# Designing a minibinder against Serratia fumarase D

The target is fumarase D from Serratia, possibly a single domain of it.

Target sequence: MIDYSLYGLNENDVDEYRTQICCLIGKSVIQVLSSNKPISKQNLISYLLHEVERQSDDYFQKLYRAAIEVIGVNGR

Its site is a largely helical surface with adjoining loops, mixing hydrophobic and charged side chains. The 80-residue binder meets it with two helices and the loop between them.

Starting binder: SSLEEELAELEAELSGLKTHRTDFKGVLVYLEGKMAQAAANGRPPKPVIVYWFGRVQEFLAQAEEWIPEVEAEIAEVKAQ

Here is the predicted structure of the unmutated complex.
């Protein structure tokens, strides 16, 4: 379960955030595969870090942060 | 048997944690490269790079903490 308030996103737009985060993750998969690299947390997060570094819009930076957190969070 | 199933699940969990550890170390190498690039240009790294350097270290530390815990659980099951 994603707590969007941890990333400063408005909870009233949860479905929109989920869709956009999924799209960012899907884009990262497409880009990693296009580069002939295996799908791994390393490759997905490195791609998203490259992209978020280029974002000047605070809203998109928050979405990228959420996407990276989704990929990077460990479960036990 | 249920012990065999429990052991298989723990071994899979351990394998996944070790993979995560390797992945996070790779991301840290990327982030260290970005910070070195900034230093070579005489500039501080961008705040987003500094933030994720710290956050990914937390991901790595968590995996490093859990690996010996799962190894201990595996050893306990094997002793039964």
């Amino acid at each position: 379960m994603i707590d969007y308030s941890l990333y400063g996103l408005n909870e009233n737009d949860v479905d929109e955030y989920r869709t956009q985060i999924c799209c960012l993750i899907g884009k990262s998969v497409i880009q990693v595969l296009s580069s002939n690299k295996p799908i791994s947390k390393q490759n997905l997060i490195s791609y998203l870090l490259h992209e978020v570094e280029r974002q000047s819009d605070d809203y998109f930076q928050k979405l990228y942060r959420a996407a990276i957190e989704v990929i990077g969070v460990n479960g036990r | 048997s249920s012990l065999e199933e429990e052991l298989a699940e723990l071994e899979a969990e351990l394998s996944g944690l070790k993979t995560h550890r390797t992945d996070f170390k790779g991301v840290l190498v990327y982030l260290e490269g970005k910070m070195a690039q900034a230093a070579a240009n005489g500039r501080p790294p961008k705040p987003v790079i500094v933030y994720w350097f710290g956050r990914v270290q937390e991901f790595l530390a968590q995996a490093e903490e859990w690996i010996p815990e799962v190894e201990a659980e595996i050893a306990e099951v094997k002793a039964q």

All structures and binding outcomes here are computer predictions, not measurements. Each variant edits the reference, meaning the best binder so far, initially the starting one.

## The edges of the site and the first helix

Q: Binder V70 rests against target R76. Does V70S cost any binding?

A: Yes, predicted binding falls sharply. No reliable bound arrangement emerges, but serine may offer too little nonpolar surface for the arginine's long side chain.

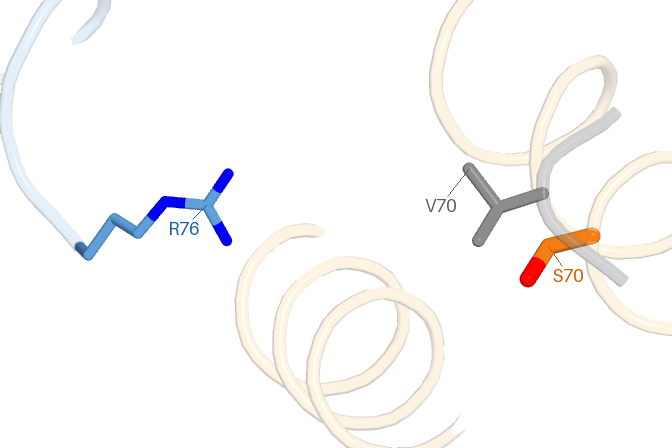
V70S beside target R76, with the old side chain gray, the new one orange and target residues blue. Here and below, any dashes link polar atoms that lie close in one sampled model; the discussion ignores those that don't recur across predictions.

Q: Binder V27 lies against target Q42 and I45. Could V27N boost affinity?

A: No, predicted affinity drops steeply, and the binder's placement becomes uncertain. A polar amide probably makes a poor neighbor for the hydrophobic isoleucine.

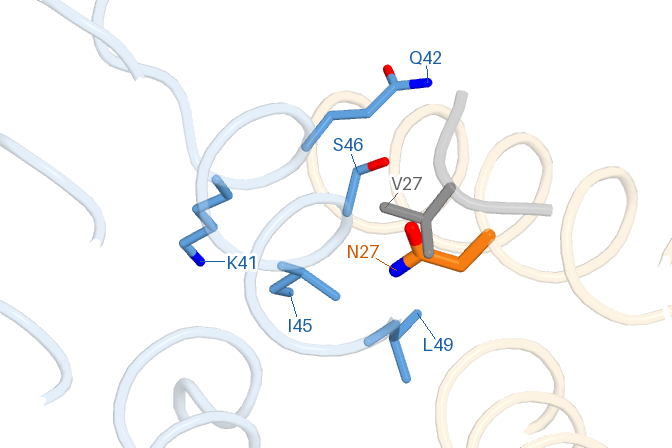
V27N with target K41, Q42, I45, S46 and L49.

Q: Binder Q62 only grazes target N74. What would you expect from Q62R?

A: Expect much weaker binding, with no dependable model of the complex. The faint original contact does not explain so large a loss.

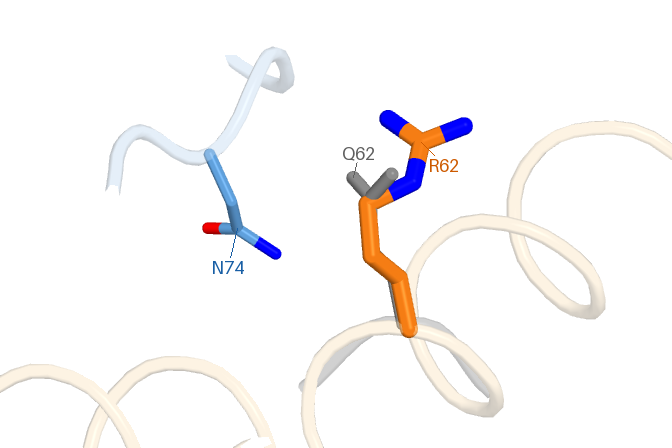
Q62R near target N74, overlaid on the reference pose.

Q: Binder T22 and G26 brush target Q42, while binder Y30 covers target S46, L49 and H50. Do T22S, G26S and Y30H together cost anything?

A: Yes, much of the predicted binding is lost, and the docking is unclear. Shrinking the tyrosine ring is a plausible cause, but its effect cannot be separated from the two serines.

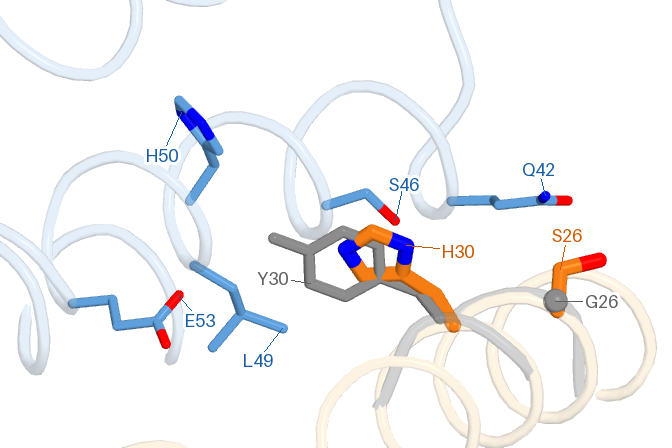
Y30H and G26S on the reference pose, with target Q42, S46, L49, H50 and E53.

## The connecting loop and contacts along both helices

Q: Binder D23 touches target K41 and Q42, hydrogen-bonding to the lysine's backbone. Binder Y51 leans on and hydrogen-bonds to target R65. Could D23A with Y51F boost binding?

A: No, modelled binding is far weaker, with no settled placement. Each edit removes a hydrogen-bonding group, so either or both could be responsible.

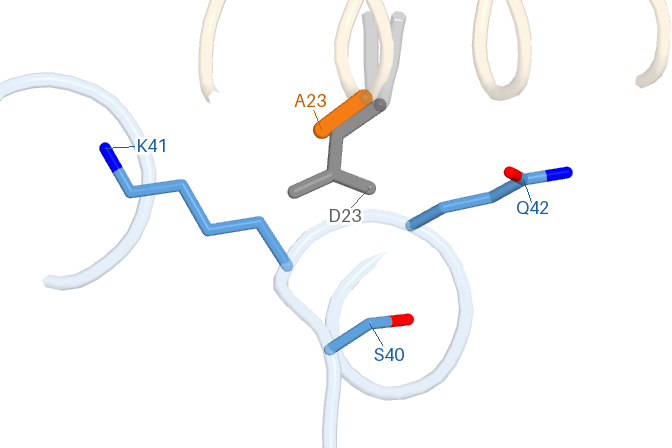
D23A with target S40, K41 and Q42.

Q: Binder R43, in the loop, has no lasting target contact. What would you expect from R43K?

A: Expect roughly unchanged binding. Lysine also stays clear of the target and keeps the positive charge, which probably explains the tolerance. The edit is not carried forward.

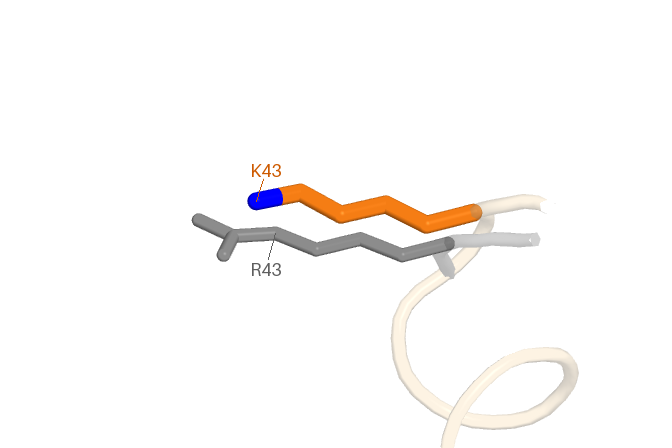
R43K, with no target residue close enough to draw.

Q: Binder Y51 offers both its ring and a hydrogen bond to target R65. Does Y51A alone cost binding?

A: Yes, the predicted loss is large, and no convincing complex forms. Alanine is probably too short to reach along the target arginine.

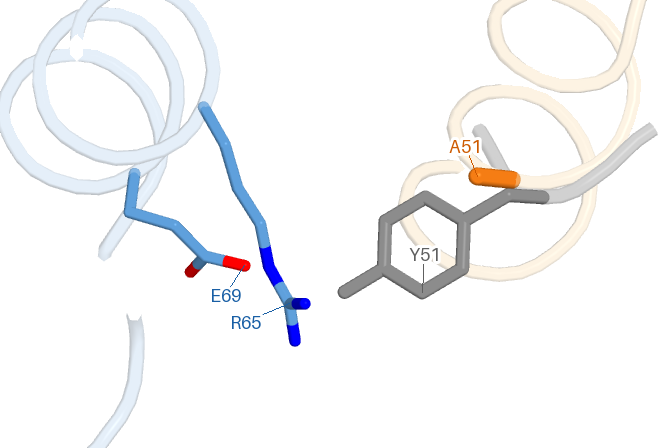
Y51A on the reference pose, with target R65 and E69.

Q: Binder F59 covers target G72 and has a backbone hydrogen bond with target N74. Binder W66 lies against target N74 and R76. Could F59H with W66Q boost affinity?

A: No, predicted affinity falls. Binder H59 hydrogen-bonds to target E69, but Q66 finds no steady partner. Although binder F24 gains contact with target I45, binder E13 loses its salt bridge to target R76, and binder H20 loses packing against target K41 and its bond to N74. The polar replacements may support the target's terminal loop less well than large nonpolar rings.

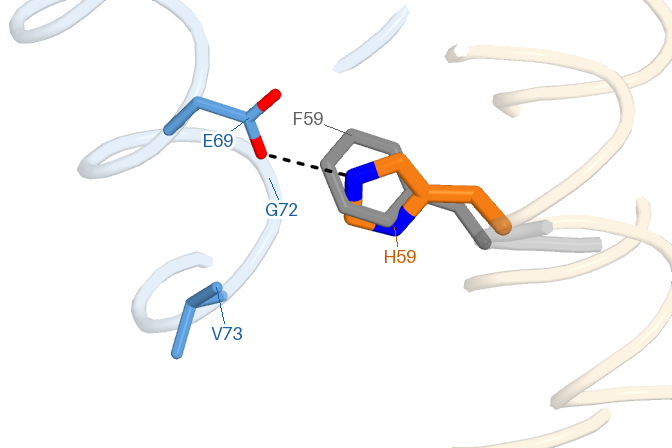
F59H with target E69, G72 and V73.

Q: Binder D23 and K46 hydrogen-bond to the backbones of target K41 and E53, respectively, and binder E73 pairs with target R76. What would you expect from D23F, K46R and E73D?

A: Expect far weaker binding, with no trustworthy geometry. Phenylalanine cannot replace the aspartate's hydrogen bond, and a shorter acid may miss the arginine, but no edit is isolated.

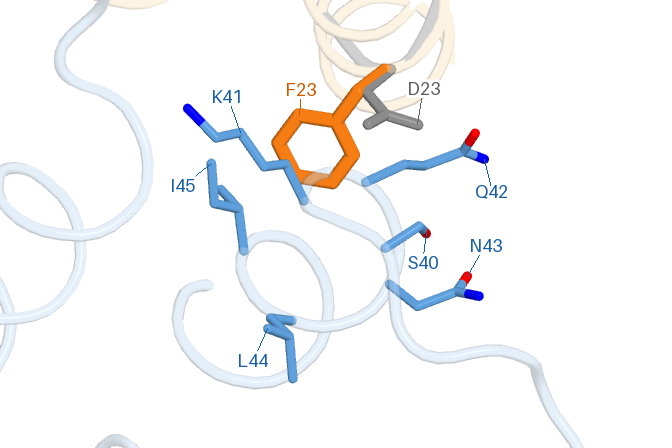
D23F on the reference pose, with target residues S40 through I45.

Q: Binder V70 sits against target R76. Does V70Y cost anything?

A: Yes, computed binding drops heavily, and the placement is unresolved. Since serine also fares badly, the position seems to prefer a compact hydrophobic side chain.

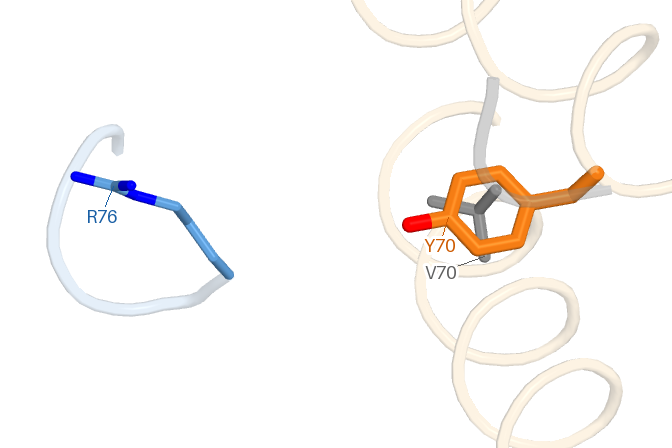
V70Y beside target R76.

Q: Binder E13 and E73 both form salt bridges with target R76, and binder Y30 meets target S46, L49 and H50. Could E13R, Y30F and E73D boost binding?

A: No, predicted binding is much reduced, leaving no reliable contacts to inspect. Repulsion between binder R13 and target R76 is plausible, though the missing hydroxyl and shortened acid may contribute.

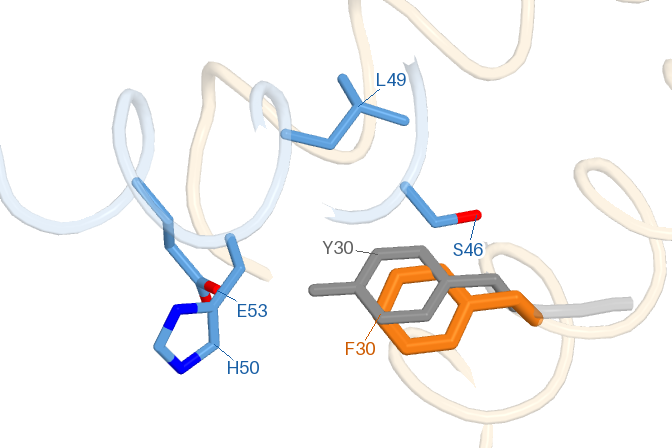
Y30F on the reference pose, with target S46, L49, H50 and E53.

## The hydrophobic center and its charged flanks

Q: Binder V56, on the second helix, makes no consistent target contact. What would you expect from V56I?

A: Expect stronger binding. Binder I56 reaches target I45, suggesting that one extra carbon extends the hydrophobic packing. This variant becomes the reference.

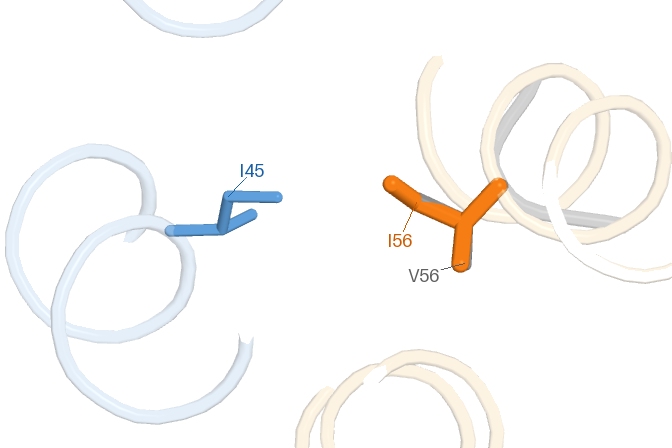
V56I beside target I45.

Q: Binder H20 contacts target K41 and N74, binder V27 meets target Q42 and I45, and binder W52 spans target L49, R65, I68 and E69. Do H20T, V27A and W52M cost binding?

A: Yes, the predicted loss is severe, with no clear docking. All three side chains shrink, probably thinning the packing, though their individual shares are unknown.

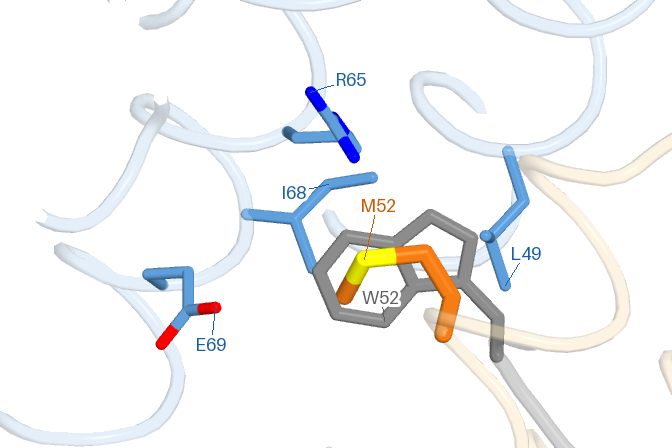
W52M with target L49, R65, I68 and E69.

Q: Binder W66 now lies across target N74, G75 and R76. Could W66D boost affinity?

A: No, modelled affinity declines. Binder D66 forms a salt bridge with target R76, and binder H20 gains contact with that arginine. However, binder E13 loses its own bridge, and binder H20 and F24 let go of target N74. One new charge pair apparently cannot replace the broad ring and the contacts around it.

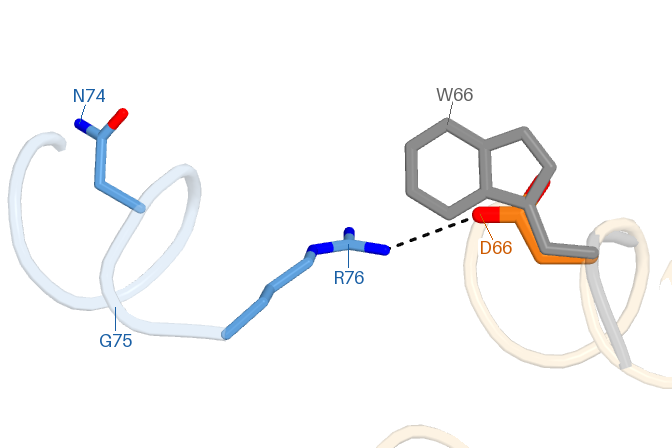
W66D with target N74, G75 and R76.

Q: Binder Y51 rests on target R65, binder F59 contacts target G72 and N74, and binder E69 pairs with target R76. What would you expect from Y51R, F59W and E69Q?

A: Expect stronger binding. Binder W59 spreads over target E69, G72 and N74, keeping the backbone hydrogen bond, and binder Y30 gains contact with target S46. Meanwhile, binder R51 puts a like charge near target R65, and binder Q69 hardly reaches target R76. The larger ring may outweigh these apparent drawbacks, but it is not tested alone. All three edits enter the reference.

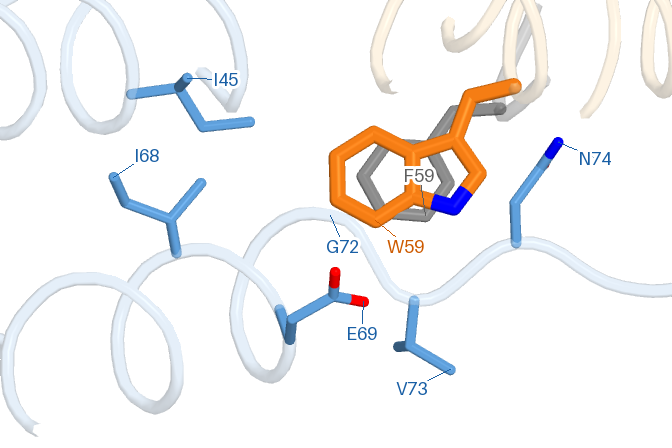
F59W with target I45, I68, E69, G72, V73 and N74.

Q: Binder H20 touches target K41 and hydrogen-bonds to target N74, while binder R51 sits near target R65. Do H20D and R51Y cost anything?

A: No, predicted binding improves. Binder D20 keeps the contact with target K41 and adds a salt bridge, and the restored Y51 rests on target R65. Binder F24 and W59 stop packing against target N74. Better charge matching at either or both edited positions probably explains the gain, and both edits are kept.

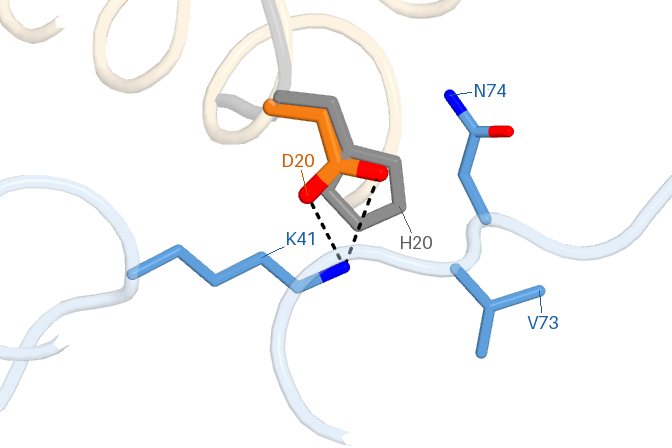
H20D with target K41, V73 and N74.

## The whole interface

The best design carries H20D, V56I, F59W and E69Q, and its predicted binding is far stronger than that of the starting binder.

Final binder: SSLEEELAELEAELSGLKTDRTDFKGVLVYLEGKMAQAAANGRPPKPVIVYWFGRIQEWLAQAEEWIPQVEAEIAEVKAQ

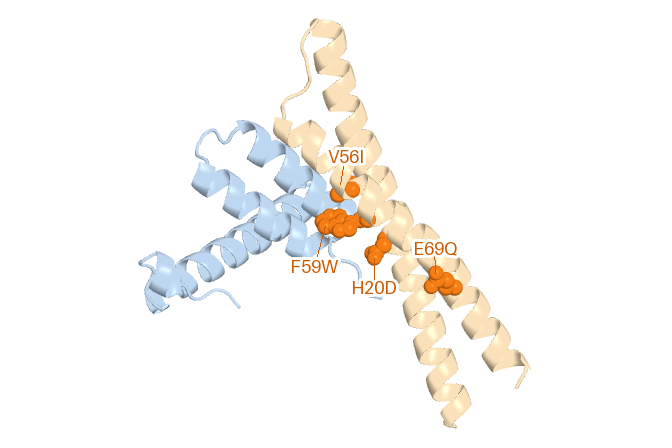
The final complex, with the target pale blue, the binder pale orange and side chains that differ from the start as orange spheres.

The predictions favor hydrophobic and aromatic coverage through the center: binder V27 on target I45, binder Y30, L31 and W52 around target L49, and binder W59 over target I68, E69, G72 and V73. Isoleucine is preferred to valine at binder position 56, although its contact with target I45 is not evident in the final model. The target's terminal loop suits a broad ring at binder position 66 and a compact hydrophobe at 70.

Around this center, they favor complementary charges: binder D20 for target K41, binder K34 for target E53, binder R55 for target E69, and binder E13 and E73 for target R76. Binder D23 supplies a hydrogen bond to the target backbone, and binder Y51 a long side chain against target R65.

They argue against asparagine at binder position 27, alanine at 51, arginine at 62, aspartate at 66, and serine or tyrosine at 70. In particular, they discourage trading broad packing on the terminal loop for another salt bridge.